# Binding an iron-containing alcohol dehydrogenase

The target is an iron-containing alcohol dehydrogenase from Hyphomicrobiales, possibly just one domain of it. Its site is mostly helical, mixing hydrophobic patches with polar side chains and exposed loop backbone.

Target sequence: MIVIERAARQAMMLGATHAGLAVSNTSTALIHGLSRPIGAFFHVPHGLSNAMLLPLVTEYSLSAAPAGYAAAARALGWATGATGDEEAGRALVRGFRDLNDRLKVPTPKAYGLDEDTYFRLRPEMASQALASGTPGNNPRIPTEDEIVRLYEIAWDGGAIGA

The starting design is a 93-residue, three-helix minibinder: SEEERAEAAAEFAEERVEALEEASEEIEEAAEETEDDPELREEAREEADEILSDLIEEMLVIAMKKSLTDEQKREVQDVIIELWERIFEEFFN

The two are predicted to dock like this:
Amino acid sequence: MIVIERAARQAMMLGATHAGLAVSNTSTALIHGLSRPIGAFFHVPHGLSNAMLLPLVTEYSLSAAPAGYAAAARALGWATGATGDEEAGRALVRGFRDLNDRLKVPTPKAYGLDEDTYFRLRPEMASQALASGTPGNNPRIPTEDEIVRLYEIAWDGGAIGA
Amino acid sequence: SEEERAEAAAEFAEERVEALEEASEEIEEAAEETEDDPELREEAREEADEILSDLIEEMLVIAMKKSLTDEQKREVQDVIIELWERIFEEFFN
């Protein structure tokens, strides 16, 4: 597997530099914080659980950093410069959801997590997520109860504004 | 200088695209090389998953990078998404 290792190292070196910049101003810190307990309890690969959570955590965070999320939507080509920041931010969320749908990124339910265990563990997962400290770097800093609700919404691919 | 900053941005974007394209080729090669070995397949899948995690982060970072032109951002973003698609096709579908 030496071939993957070389490409992964090149991509990761550049990504690690960029991740340091992004953590202070985006929802990626919260995504990682929510993903870790899912991996710990259910052994979902970390990258996969980040993909599962990307649209929902972005939606949760929109109101706290509308200009930044709007800029991201425009850079991805999912909104134009004529679109207002609120609509551009919603376009970002829709774009991430559409990407997940096209790639068939599973929800926790579709991946096969045990429903009773998942819902019972939501408070413990929320506690562990907050204890990590990374949610405090997110533009919108969640309470434990808000994280419990995010895990509930995430179960089958839900949306906050649905 | 402004000219030096523009040249650095163009070089950054070109090098990033090249690295991502090489990673995409290596993902495809790894999928072929591990096709008949379930243990190696799982190891390759774990490495691909680590790349996937970094790509999600990088997608947002590139989108917000003020030193890049819109065209440079789109070029890098297109290859990021293409690599994301390749990882899913080969190791998660």

All structures here are modeled, so read every binding effect as a prediction, not a measurement. Each mutant adds swaps to the current lead, initially the starting design, and replaces it only by outperforming it. Paired swaps share their outcome.

## 1. I51→M and L60→V

Would this mutant bind more weakly or more strongly than the current lead?

Prediction: More weakly, most likely. In binder helix 2, I51 rests against target A8, while methionine only grazes target I4 and M12. Shortening binder L60 trades target F96 for T26, plausibly sacrificing useful hydrophobic contact.

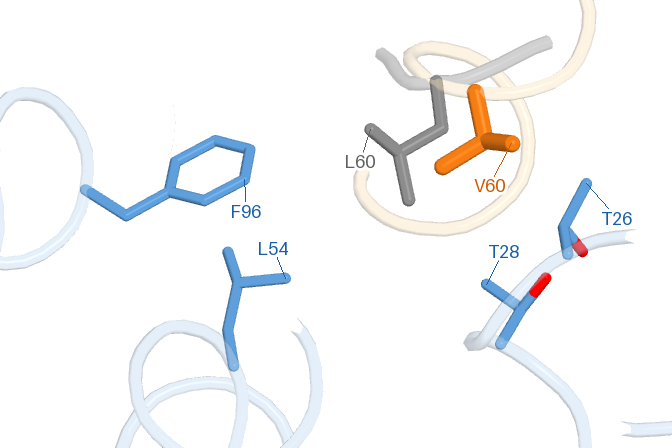
L60→V near target T26, T28, L54 and F96, with the old side chain gray, the new orange and the target blue, as in all close-ups. Dashes in these pictures mark polar contacts in a single prediction; the text goes by what most predictions agree on, which may be fewer bonds.

## 2. R16→I and A23→F

What's the binding verdict on these helix 1 swaps?

Prediction: Unfavorable, with much weaker binding. Binder R16 lies along target A11 and L14 and hydrogen-bonds to the A11 backbone, which an isoleucine side chain cannot do. Neither new residue keeps a lasting contact, and the binder moves.

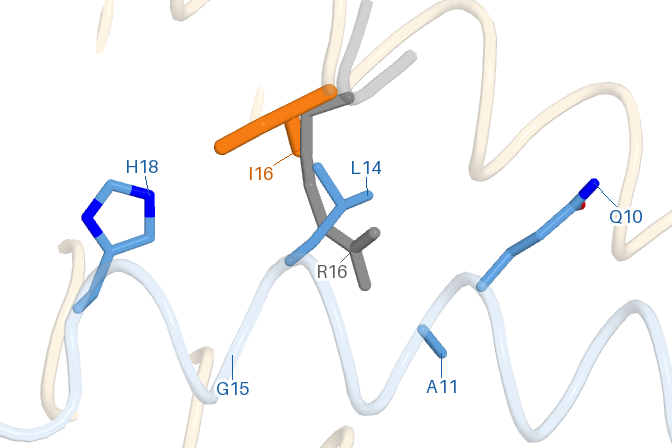
R16→I near target A11 and L14.

## 3. F12→Y and E22→R

Does this pair hurt or help binding?

Prediction: Neither. In helix 1, binder F12 gives up target L14 and H18, its replacement merely brushing G15. Binder position 22 stays marginal with either charge. Gains and losses elsewhere may cancel.

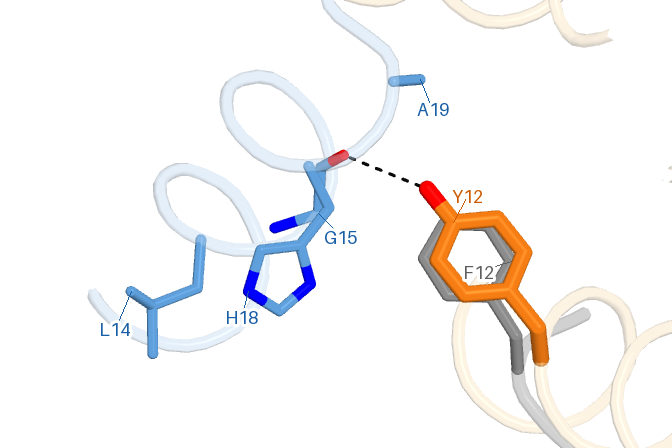
F12→Y near target L14, G15 and H18.

## 4. R16→W and L52→F

Does this mutant hold the target more tightly?

Prediction: Seemingly not; its grip loosens sharply. No reliable binding arrangement emerges, so the new contacts are unknown. Losing binder R16's hydrogen bond could matter, as could crowding where binder L52 meets target G47.

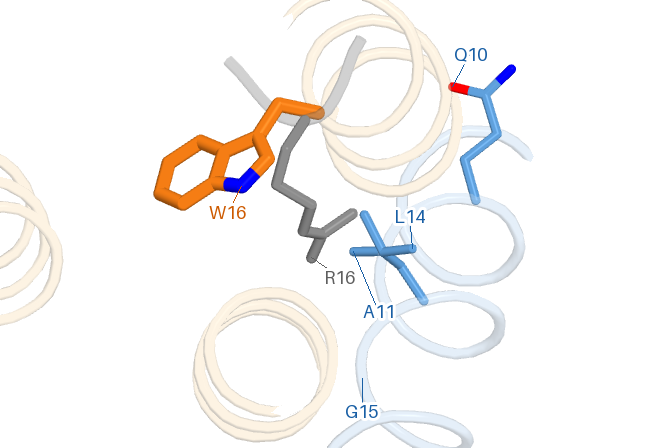
R16→W laid onto the earlier design's pose, near target A11 and L14.

## 5. I81→V and F88→L

If I introduce these helix 3 swaps, does binding go down?

Prediction: Yes, it drops. Binder position 81 is peripheral either way. Binder F88 spans target L48 and V105, whereas leucine touches L103 and V105 but misses L48. The larger ring may fill this hydrophobic patch better.

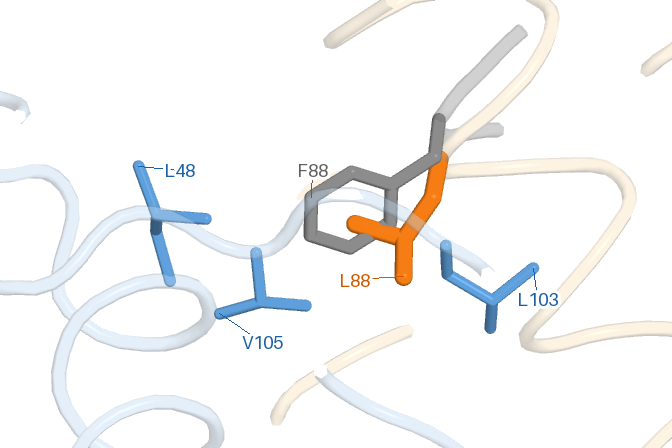
F88→L near target L48, L103 and V105.

## 6. A23→E and E57→D

Would these swaps make binding weaker or stronger?

Prediction: Stronger, most likely. Binder A23 only skims target A7; glutamate lies against R6 and A7 and hydrogen-bonds to the A7 backbone. In helix 2, the shorter binder D57 leaves target A19, keeps T28 and hydrogen-bonds to H32. Either new bond could contribute. This mutant becomes the current lead.

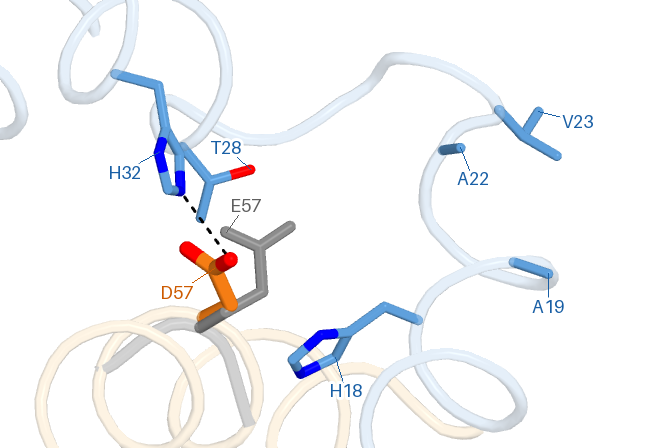
E57→D near target A19, T28 and H32.

## 7. A19→H and E23→Y

How is binding judged after these helix 1 swaps?

Prediction: Indifferent, with no real change. Binder H19 just reaches target Q10. Binder Y23 exchanges glutamate's contacts for target A7, A8 and A11, with a hydrogen bond to the A8 backbone, perhaps an even trade.

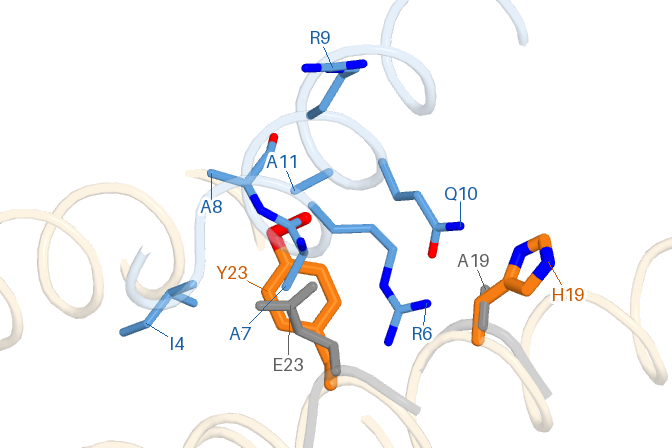
E23→Y and A19→H near target R6, A7, A8, Q10 and A11.

## 8. F12→E and Q77→A

Do these swaps hurt or help binding?

Prediction: They help. Binder F12 is already disengaged, and glutamate is too. In helix 3, alanine retains little of binder Q77's contact with target L76. These local changes don't explain the gain, though binder L60 picks up target S27 and L54. Both swaps join the current lead.

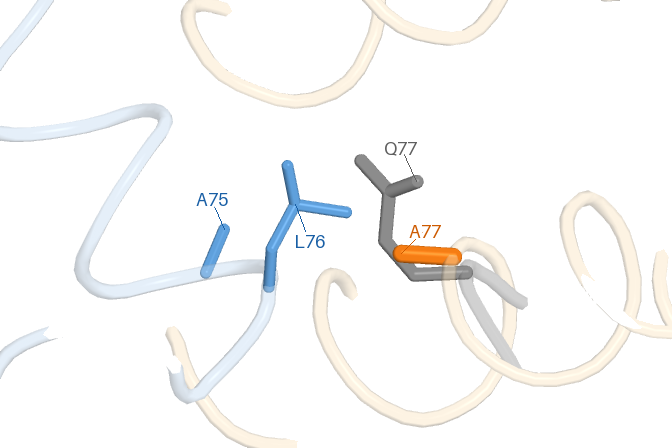
Q77→A near target A75 and L76.

## 9. E2→S and E58→L

Is the target held more tightly by this mutant?

Prediction: Seemingly not; the grip stays similar. Binder position 2 remains out of contact. In helix 2, binder E58 grazes target M12, and leucine adds only a glancing touch on M13, probably too little burial to matter.

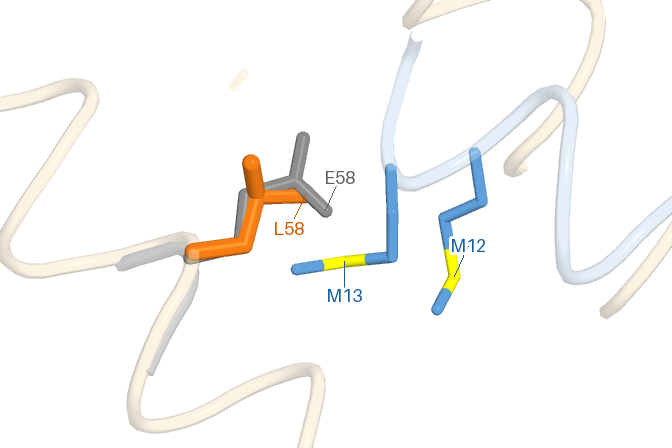
E58→L near target M12 and M13.

## 10. D57→E and F88→L

If I make these swaps, does binding fall?

Prediction: Yes, steeply. The longer binder E57 keeps target T28 but loses H32 and its hydrogen bond, suggesting that reach matters as well as charge. Binder L88 retains target L103 but drops L48 and V105. The binder also repositions.

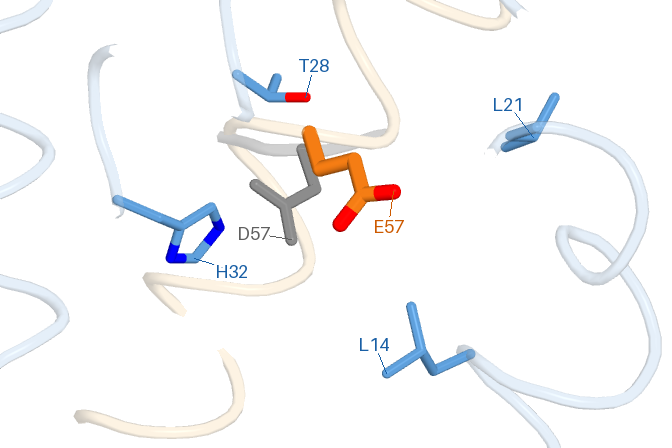
D57→E near target T28 and H32.

## 11. E47→V and F92→A

Would this mutant be the weaker binder or the stronger?

Prediction: Much the weaker, most likely. In helix 2, binder E47 hydrogen-bonds to the backbone of target I4; valine instead leans on R6. At the end of helix 3, alanine loses binder F92's hold on target L48. Either loss could contribute, and the binder sits differently.

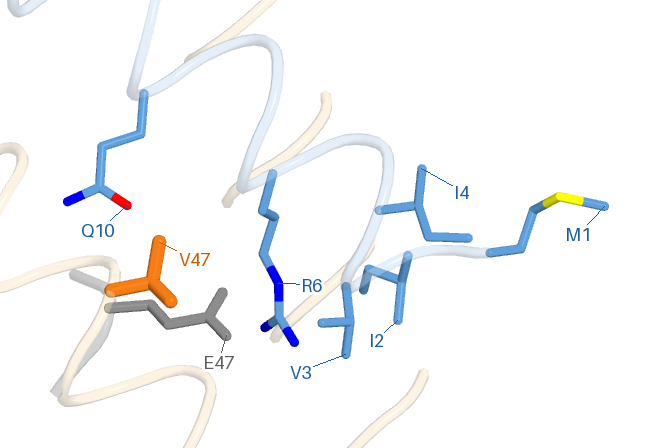
E47→V near target I4 and R6.

## 12. L52→I and D54→V

What's the binding verdict on this helix 2 pair?

Prediction: Unfavorable, with weaker binding. Binder position 52 keeps target G47. Binder D54 touches target M13 and forms a salt bridge with R9, while uncharged valine offers only contact with M12. Binder E50's bridge to target R6 also disappears, so lost charge pairing is a plausible cause.

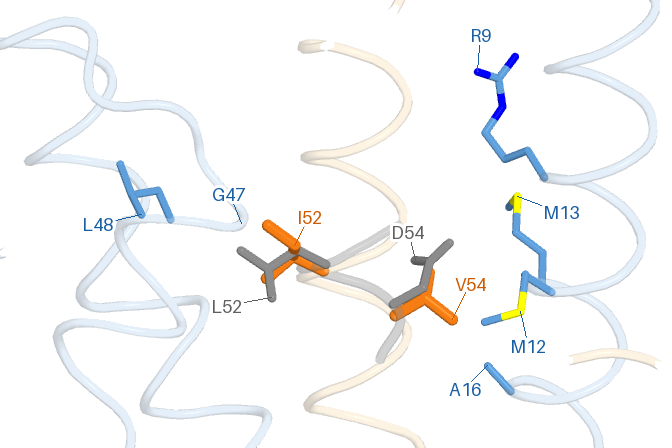
D54→V and L52→I near target R9, M12, M13 and G47.

## 13. R41→F and W84→I

Is binding hurt or helped here?

Prediction: Helped. Binder position 41, in helix 2, stays clear of the target. In helix 3, binder W84 contacts target L54 and L99, while isoleucine meets L103. The binder resettles, its M59 reaching target L99, perhaps because the smaller side chain leaves room. This mutant becomes the current lead.

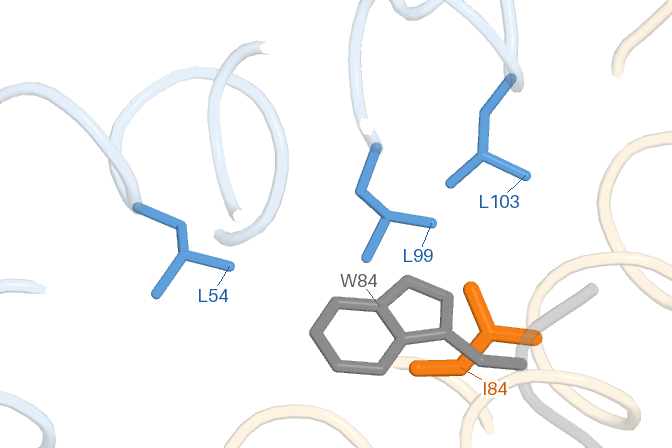
W84→I near target L54, L99 and L103.

## 14. M64→F and S67→L

Does this mutant grip the target more tightly?

Prediction: Seemingly not; its grip loosens greatly. Late in helix 2, binder M64 brushes target G20, S24 and T26, whereas phenylalanine presses against S24, T26, G68 and A72. Binder loop position 67 stays unengaged. The ring may act as a wedge, since the binder moves and its F92 loses target L48.

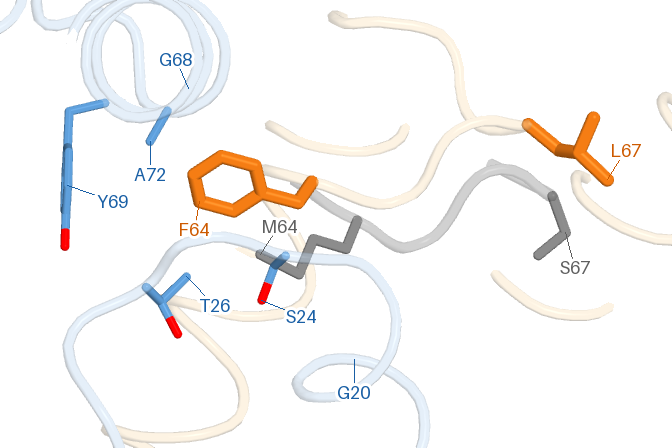
M64→F and S67→L near target S24, T26, G68 and A72.

## 15. A30→I and R74→Q

If I introduce this pair, does binding go down?

Prediction: No, it holds steady. In helix 1, binder position 30 trades a faint touch on target I2 for one on V3. In helix 3, binder Q74 meets target G77 as arginine does, suggesting this contact needs no charge.

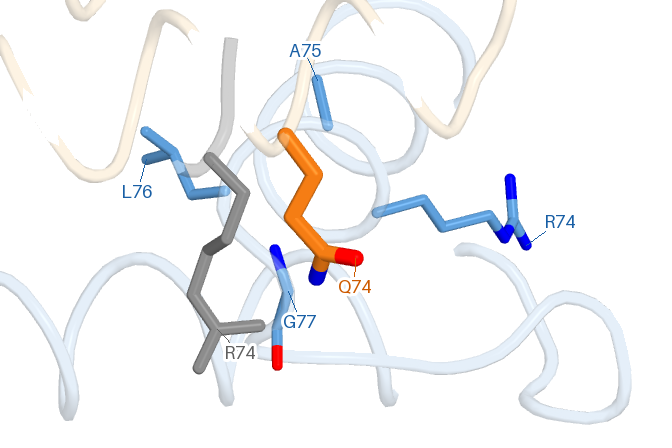
R74→Q near target G77.

## 16. R45→K and D70→L

Would these swaps weaken binding or strengthen it?

Prediction: Probably neither; roughly equal. Binder position 45, in helix 2, remains unengaged. In helix 3, leucine reaches target R74 and A75, which binder D70 does not, and the binder shifts. The contacts don't explain why this brings no gain.

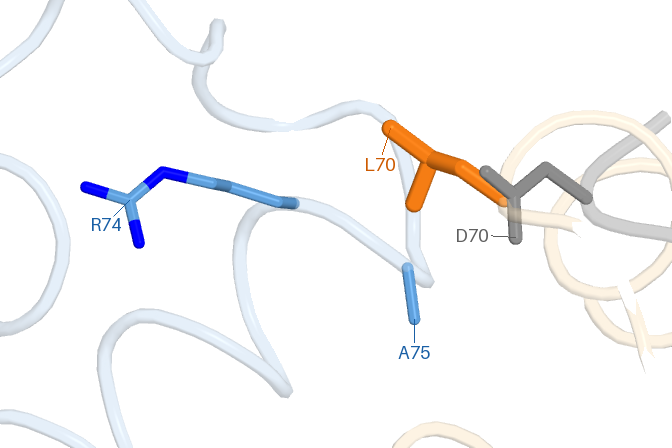
D70→L near target R74 and A75.

## What this target wants

The best design is mutant 13, carrying F12→E, A23→E, R41→F, E57→D, Q77→A and W84→I. It has a confidently modeled interface and is predicted to bind far better than the start.

Final sequence: SEEERAEAAAEEAEERVEALEEESEEIEEAAEETEDDPELFEEAREEADEILSDLIDEMLVIAMKKSLTDEQKREVADVIIELIERIFEEFFN

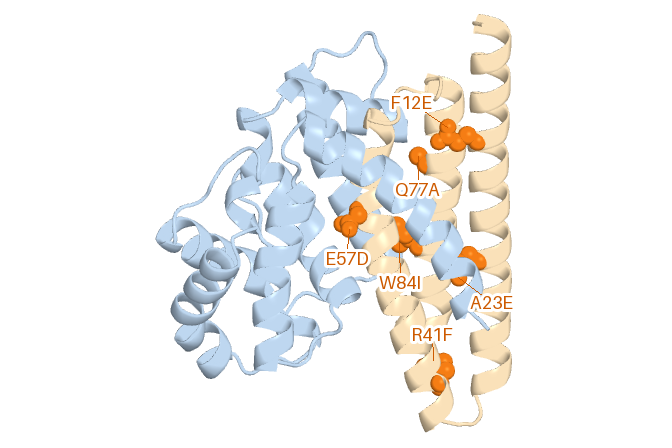
The final complex, with the target pale blue, the binder pale orange and side chains changed from the start as orange spheres.

The predictions favor an interface carried by binder helices 2 and 3. Hydrophobic binder I56, M59 and L60 cover target L54, L76, F96 and L99. Binder I84 meets target L103, and the rings of binder F88 and F92 cover target L48.

Polar anchors complete the fit. Binder D49 hydrogen-bonds to the backbone of target H46, G47 and L48, binder S53 to target N50, and the short binder D57 to target H32. Binder E50 and E85 form salt bridges with target R6 and R102, respectively.

With the caveat that every swap has a partner, the predictions argue against shrinking binder L60, F88 or F92, lengthening D57, putting a ring at 64, or making R16, E47 or D54 hydrophobic. Extra hydrophobic contact at the rim, as at binder positions 58 and 70, brings no predicted benefit.